A nanobody against a Bacillaceae universal stress protein

The starting design was a 123-residue nanobody that sat with its CDR1 and CDR3 loops against a helix, loop and strand of its target, a universal stress protein from Bacillaceae. All structures and binding changes described here were predicted computationally, not observed in experiments.

Target sequence: MFNKILLATDGSNDSFYAAERTVELAQANSKVEVHVIHVADHAKAKTSALQYWNSSTKLKRIEKVKPIIELLQKHEIPYQFHYLQGDPGPEIVKFANNHHFDLVMIGSKGKNKLQELVLGSVSHKVAKRVQSPVMIVKSNAKQRTTNPVPFPESQSATK

Starting design: EVQLLESGGGEVQPGGSLRLSCAASGFTFRISAMSWYRQAPGKQREWVSTITSGGSTNYAESVKGRFTISRDNAKNTLYLQMSSLRAEDTAVYYCATSLTNDDVRDEDFVLYWGQGTLVTVKP

Folding the sequences together gives this model.
Amino acid sequence: MFNKILLATDGSNDSFYAAERTVELAQANSKVEVHVIHVADHAKAKTSALQYWNSSTKLKRIEKVKPIIELLQKHEIPYQFHYLQGDPGPEIVKFANNHHFDLVMIGSKGKNKLQELVLGSVSHKVAKRVQSPVMIVKSNAKQRTTNPVPFPESQSATK
Amino acid sequence: EVQLLESGGGEVQPGGSLRLSCAASGFTFRISAMSWYRQAPGKQREWVSTITSGGSTNYAESVKGRFTISRDNAKNTLYLQMSSLRAEDTAVYYCATSLTNDDVRDEDFVLYWGQGTLVTVKP
């Protein structure tokens, strides 16, 4: 059973679907310790002038993750939130490996129905380099339009 | 809908005391870190105090020893007991929830703000 879960989020729809799966896991086991990590892209902070933009940029990023925190609040899931600055892939990998999570949850970054199988660069790095199990949650942008195929009828155990 | 409704502000003499209250609704109060911020006329809003969901407290150096933050999870209410008030404490005081449960003192991490309650310490 997964007891210590890291949810990585950039505020995208895919990360919201990953948050929903995280809620389901936490509801199934009340001992689950949930951590949420958001890494702000430090490429925009390469100059000293960006130091004065940090408040405005941080506010925009806080608004991106707000729906995920509201989801956790709605379902009464205790959590710890981690705001980091840097390159998202490497920072998530470093954080996950240093803190020994049982499971890392991340969205796939699917952009459309035809590209749903394309793994985003951050999700690829996380899946490749994180030492714990990783669950990649796909976008629900593609709606199922066909009925599920039923399983074959079980054979009777009697003759 | 989230609501944070502050009350208890008013005028007070130097050295006096006030107790601020913040009634919270629309979110799960007991698992949230709660903070007080204040904004003096013509100044930027500043952090005053935080209480975590587990009850750990921290204070700005300017109010340490004079202010006490507390919470009542059964009533979904945050409190700030202010003592030994000074003219420099005159400000609008805001109840706030934080995105993080850590001791983060940056207002950019506030999810929800109250409307504020005015505290005036007479010169």

Residues are numbered sequentially along each chain. In CDR1, binder Thr28, Arg30, Ile31 and Ser32 gathered around target Gln73, Glu76 and Pro78. In CDR3, binder Leu99 and Phe109 covered a hydrophobic patch of target Ile62, Ile69, Phe81 and Tyr83, while their neighbours reached target Lys58, Lys66 and Glu70.

The first mutant, Thr100Leu, left predicted binding essentially unchanged. This CDR3 threonine had rested against target Phe81 and hydrogen-bonded to its backbone. Leucine kept only the packing, its extra hydrophobic surface perhaps offsetting the lost bond. Threonine stayed.

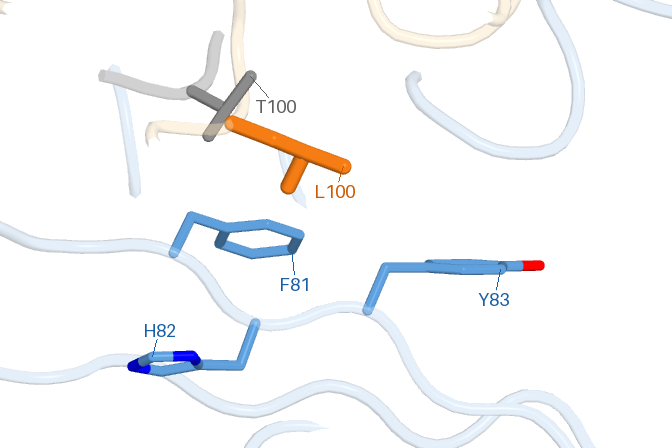
Thr100Leu beside target Phe81, His82 and Tyr83, with the old side chain gray, the new one orange and target residues blue. Only one of the repeated predictions is pictured each time, with dashes for its possible hydrogen bonds; the text counts only contacts that most of the models share.

Leu111Asp, also in CDR3, made predicted affinity far lower. Leucine had lain against target Lys66, whose long side chain offers a hydrocarbon surface. Aspartate could in principle pair with the lysine's charge, but no reliable binding arrangement emerged, and the mutation was dropped.

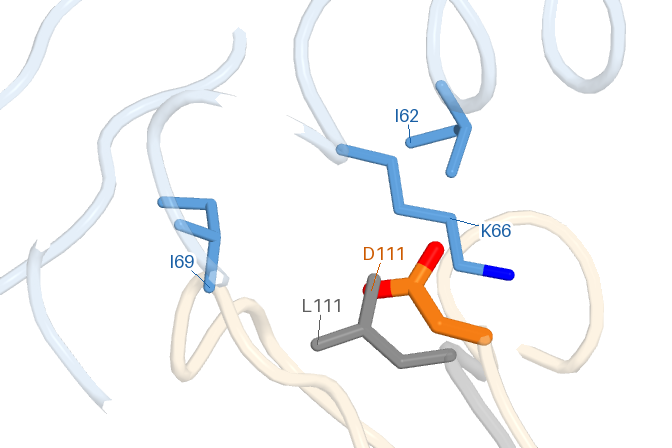
Leu111Asp overlaid on the earlier pose, with target Ile62, Lys66 and Ile69.

Asn101Glu/Asp108Leu/Leu111Asp was predicted to be strongly deleterious to the starting design. The original CDR3 residues had contacted the target at the Tyr79 backbone, Lys58 and Lys66, respectively. The mutant could not be placed with confidence, so its contacts were unknown, and it was set aside.

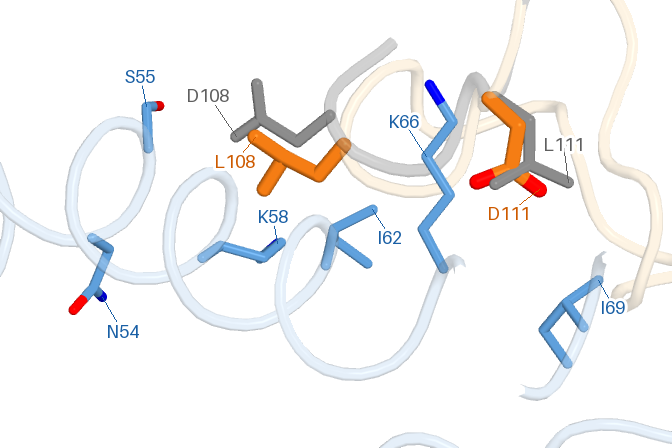
Asp108Leu/Leu111Asp overlaid on the earlier pose, near target Ser55, Lys58 and Lys66.

With Ser53Thr/Asp103Asn, predicted binding improved, giving a new best design so far. Neither binder position, 53 in CDR2 or 103 in CDR3, touched the target consistently before or after. An effect on loop shape was possible, but the contacts did not explain the gain, and neither mutation could be credited alone.

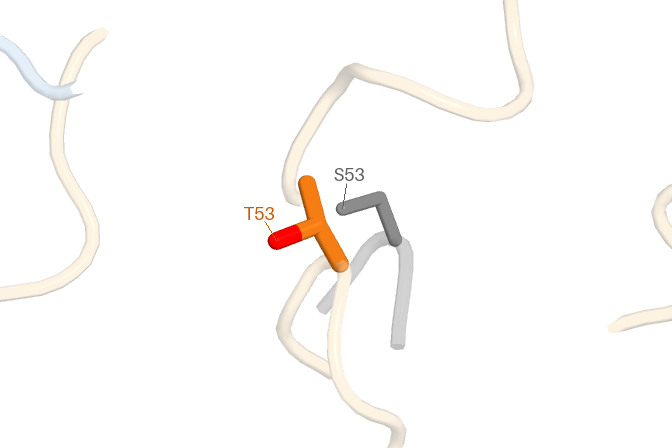
Ser53Thr, with no target residue close enough to draw.

Leu111Asp, made on this new background, left the modelled interaction much weaker. Once more, removing the leucine that leaned on target Lys66 gave no dependable pose, and leucine was retained.

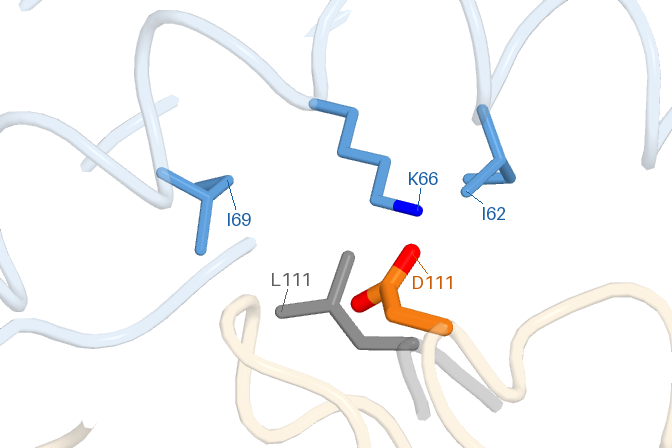
Leu111Asp superimposed on the earlier pose, beside target Ile62, Lys66 and Ile69.

Asn101Glu alone was predicted to be neutral and was not kept. In the best design so far, binder Asn101 no longer had a steady partner, and glutamate found none either. Binder Asp106 traded its salt bridge with target Lys58 for one with target Arg61, which binder Asp108 also engaged, without evident net benefit.

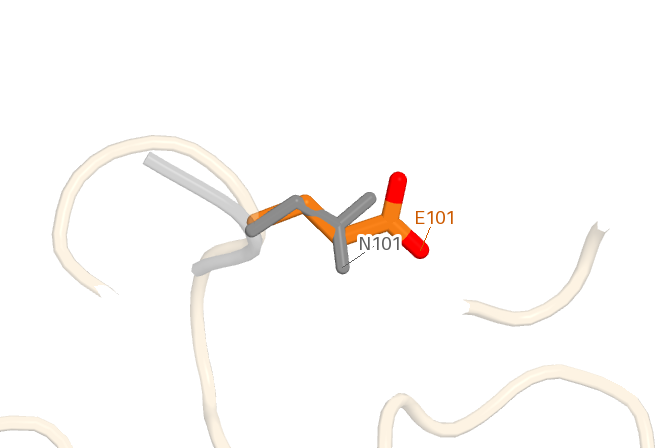
Asn101Glu, with no target residue within drawing distance.

Ile31Val reduced predicted binding. The CDR1 isoleucine had touched target Gln73, Glu76 and Pro78, whereas valine, one carbon smaller, reached only Pro78. The extra reach probably helped cover the junction of helix and loop, and isoleucine stayed.

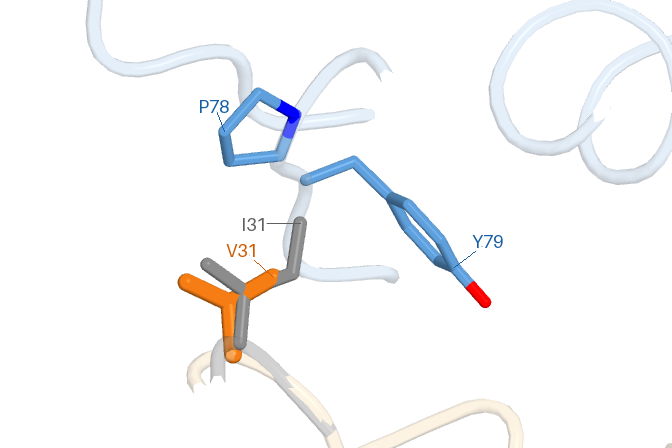
Ile31Val near target Pro78 and Tyr79, with the old binder laid onto the new pose.

For Ser32Thr/Asn101Glu, predicted affinity was about level with the best design so far. Threonine, which also bears a hydroxyl, preserved serine's hydrogen bond to target Gln73, and binder position 101 remained unengaged. Binder Tyr112 picked up contact with target Lys66, but the pair was not carried forward.

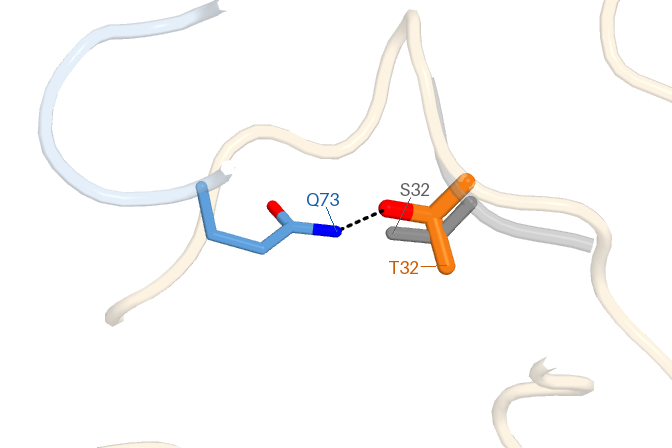
Ser32Thr beside target Gln73.

Ser32Thr/Arg105Tyr/Leu111Asp sharply reduced predicted binding and was discarded. Binder Ser32 had bonded to target Gln73, while Arg105 in CDR3 had no regular partner. The new pose was too uncertain to read, but losing leucine against target Lys66 was the likeliest cause, since Leu111Asp alone had done similar damage.

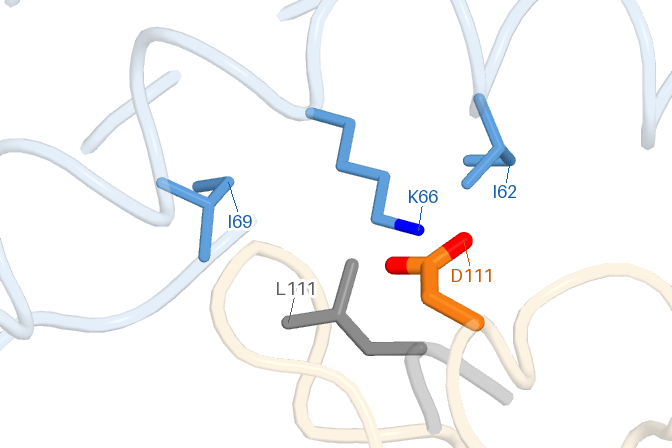
Leu111Asp laid onto the earlier pose, alongside target Ile62, Lys66 and Ile69.

Arg105Tyr/Asp108Leu/Leu111Asp gave a far lower predicted affinity and was not adopted. Binder Asp108 had lain along target Lys58 and Leu59, a surface that might suit leucine. Yet no trustworthy complex emerged, so these companions apparently did not compensate for Leu111Asp.

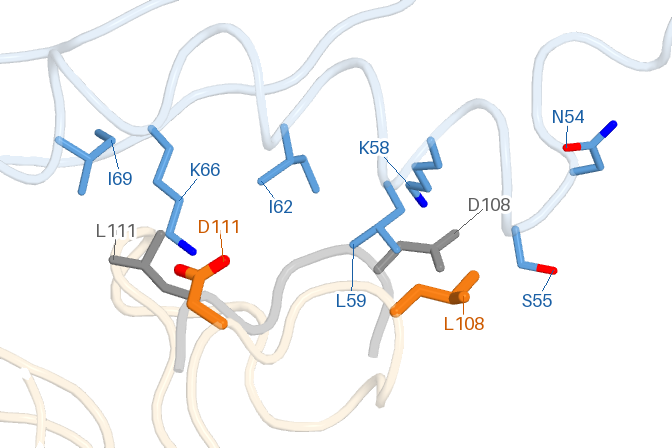
Asp108Leu/Leu111Asp with target residues including Lys58, Leu59 and Lys66.

Asn101Glu/Asp108Leu/Leu111Asp, now on top of Ser53Thr/Asp103Asn, strengthened the modelled interaction and became the best design so far. Binder Glu101 gained a hydrogen bond to target Gln80, and neighbouring binder Asp102 gained one to target His82. Binder Leu108 took over the packing against target Lys58 and Leu59, plausibly a better match for their hydrocarbon surfaces. Binder Asp111 formed a salt bridge with target Lys66, although it sat near the like charge of target Glu70.

No single mutation could claim the gain. The same trio had been strongly deleterious in the prediction for the starting design, so its value depended on Ser53Thr/Asp103Asn, which perhaps let CDR3 settle differently.

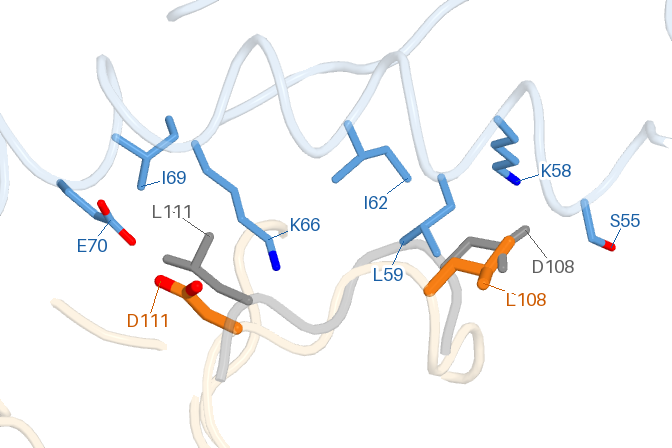
Asp108Leu/Leu111Asp among target Lys58, Leu59, Lys66 and Glu70.

Gly54Asp was predicted to be highly deleterious and was dropped. This CDR2 glycine had made no lasting target contact, and the mutant's placement was unreliable, so contacts offered no explanation. Glycine permits unusual backbone angles, which the loop may have needed.

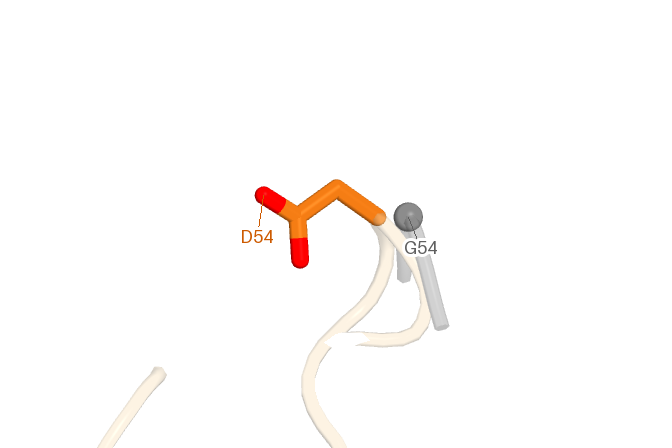
Gly54Asp, with no target residue near enough to show.

After Glu101Lys/Asp111Met, predicted affinity was far lower. The two binder carboxylates had engaged target Gln80 and Lys66. Reversing one charge and removing the other left no credible pose, possibly because those polar contacts now positioned CDR3. Both acidic residues were retained.

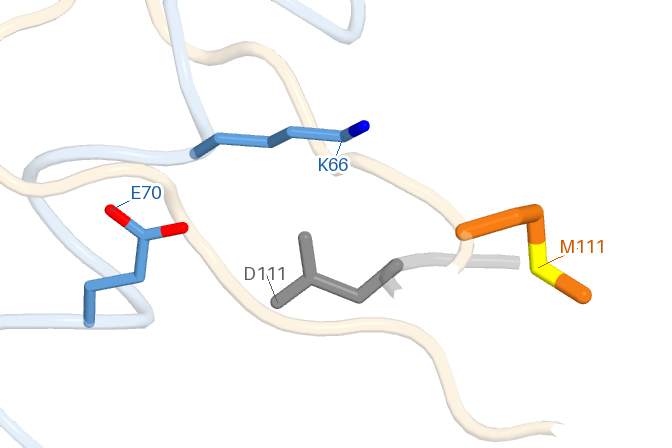
Asp111Met overlaid on the earlier pose, with target Lys66 and Glu70.

Ser32Thr by itself greatly weakened the modelled interaction, so serine stayed. It had hydrogen-bonded to target Gln73, and the mutant could not be positioned reliably. Because threonine had kept that bond in an earlier mutant, tolerance for its extra methyl group seemed to depend on the rest of the binder.

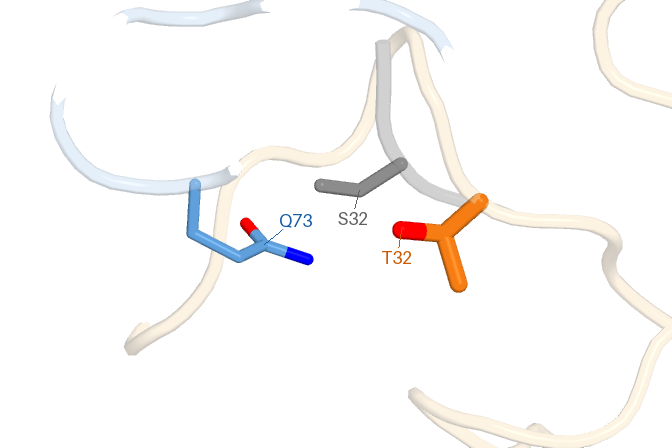
Ser32Thr next to target Gln73.

Ser32Gly/Leu108Asp left predicted binding much reduced and was rejected. It removed the hydroxyl that had bonded to target Gln73 and put a charge back where leucine had met target Lys58 and Leu59. Either loss could have mattered, and there was no convincing pose to inspect.

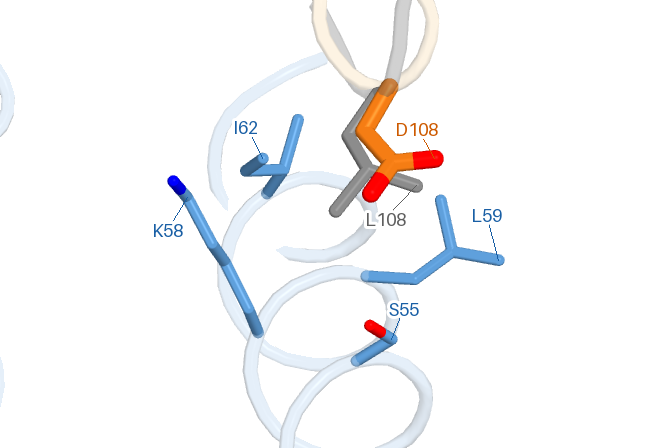
Leu108Asp overlaid on the earlier pose, with target Ser55, Lys58, Leu59 and Ile62.

Tyr112Lys was predicted to be beneficial and was kept. The CDR3 tyrosine had hydrogen-bonded to target Glu70, whereas lysine made no persistent contact, so direct contacts did not account for the gain. Its positive charge may have eased repulsion between binder Asp111 and target Glu70.

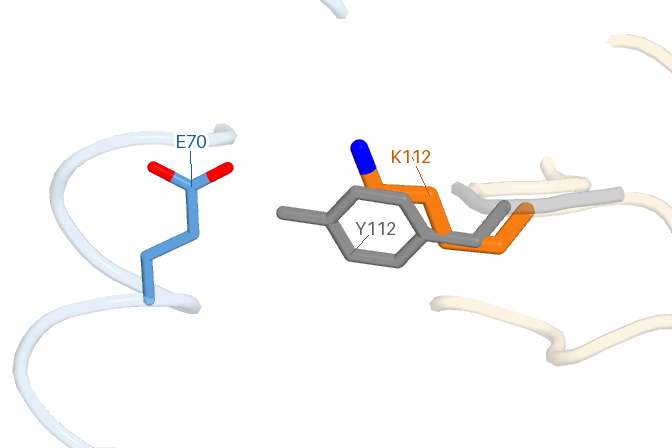
Tyr112Lys beside target Glu70.

The best design overall carried Ser53Thr/Asn101Glu/Asp103Asn/Asp108Leu/Leu111Asp/Tyr112Lys. Its predicted affinity was far higher than that of the starting design, and its interface was modelled with confidence.

Final design: EVQLLESGGGEVQPGGSLRLSCAASGFTFRISAMSWYRQAPGKQREWVSTITTGGSTNYAESVKGRFTISRDNAKNTLYLQMSSLRAEDTAVYYCATSLTEDNVRDELFVDKWGQGTLVTVKP

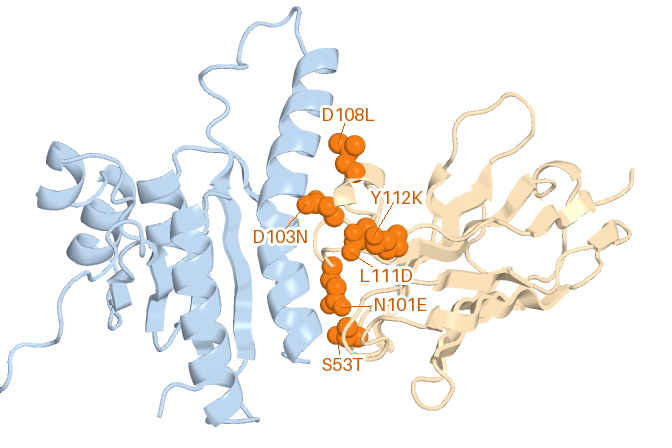
The whole final complex, with the target pale blue, the binder pale orange and side chains that differ from the start as orange spheres.

Against this target, the predictions favored a CDR1 with Thr28 and Arg30 engaging target Gln73 and Glu76, isoleucine at 31 spanning to target Pro78, and a small hydroxyl side chain at 32 for target Gln73. In CDR3, they favored hydrophobic Leu99, Leu108 and Phe109 along the target helix, with Thr100, Glu101 and Asp102 hydrogen-bonding to the strand. Acidic binder residues 106 and 111 paired with target Lys58 and Lys66, and lysine was preferred to tyrosine at binder position 112.

The predictions argued against shortening binder Ile31, putting aspartate at 54, or altering Ser32 once CDR3 had been remodelled. They also disfavored Leu111Asp without its partners: it was part of a predicted gain only when Glu101, Leu108 and Ser53Thr/Asp103Asn were all present in the binder.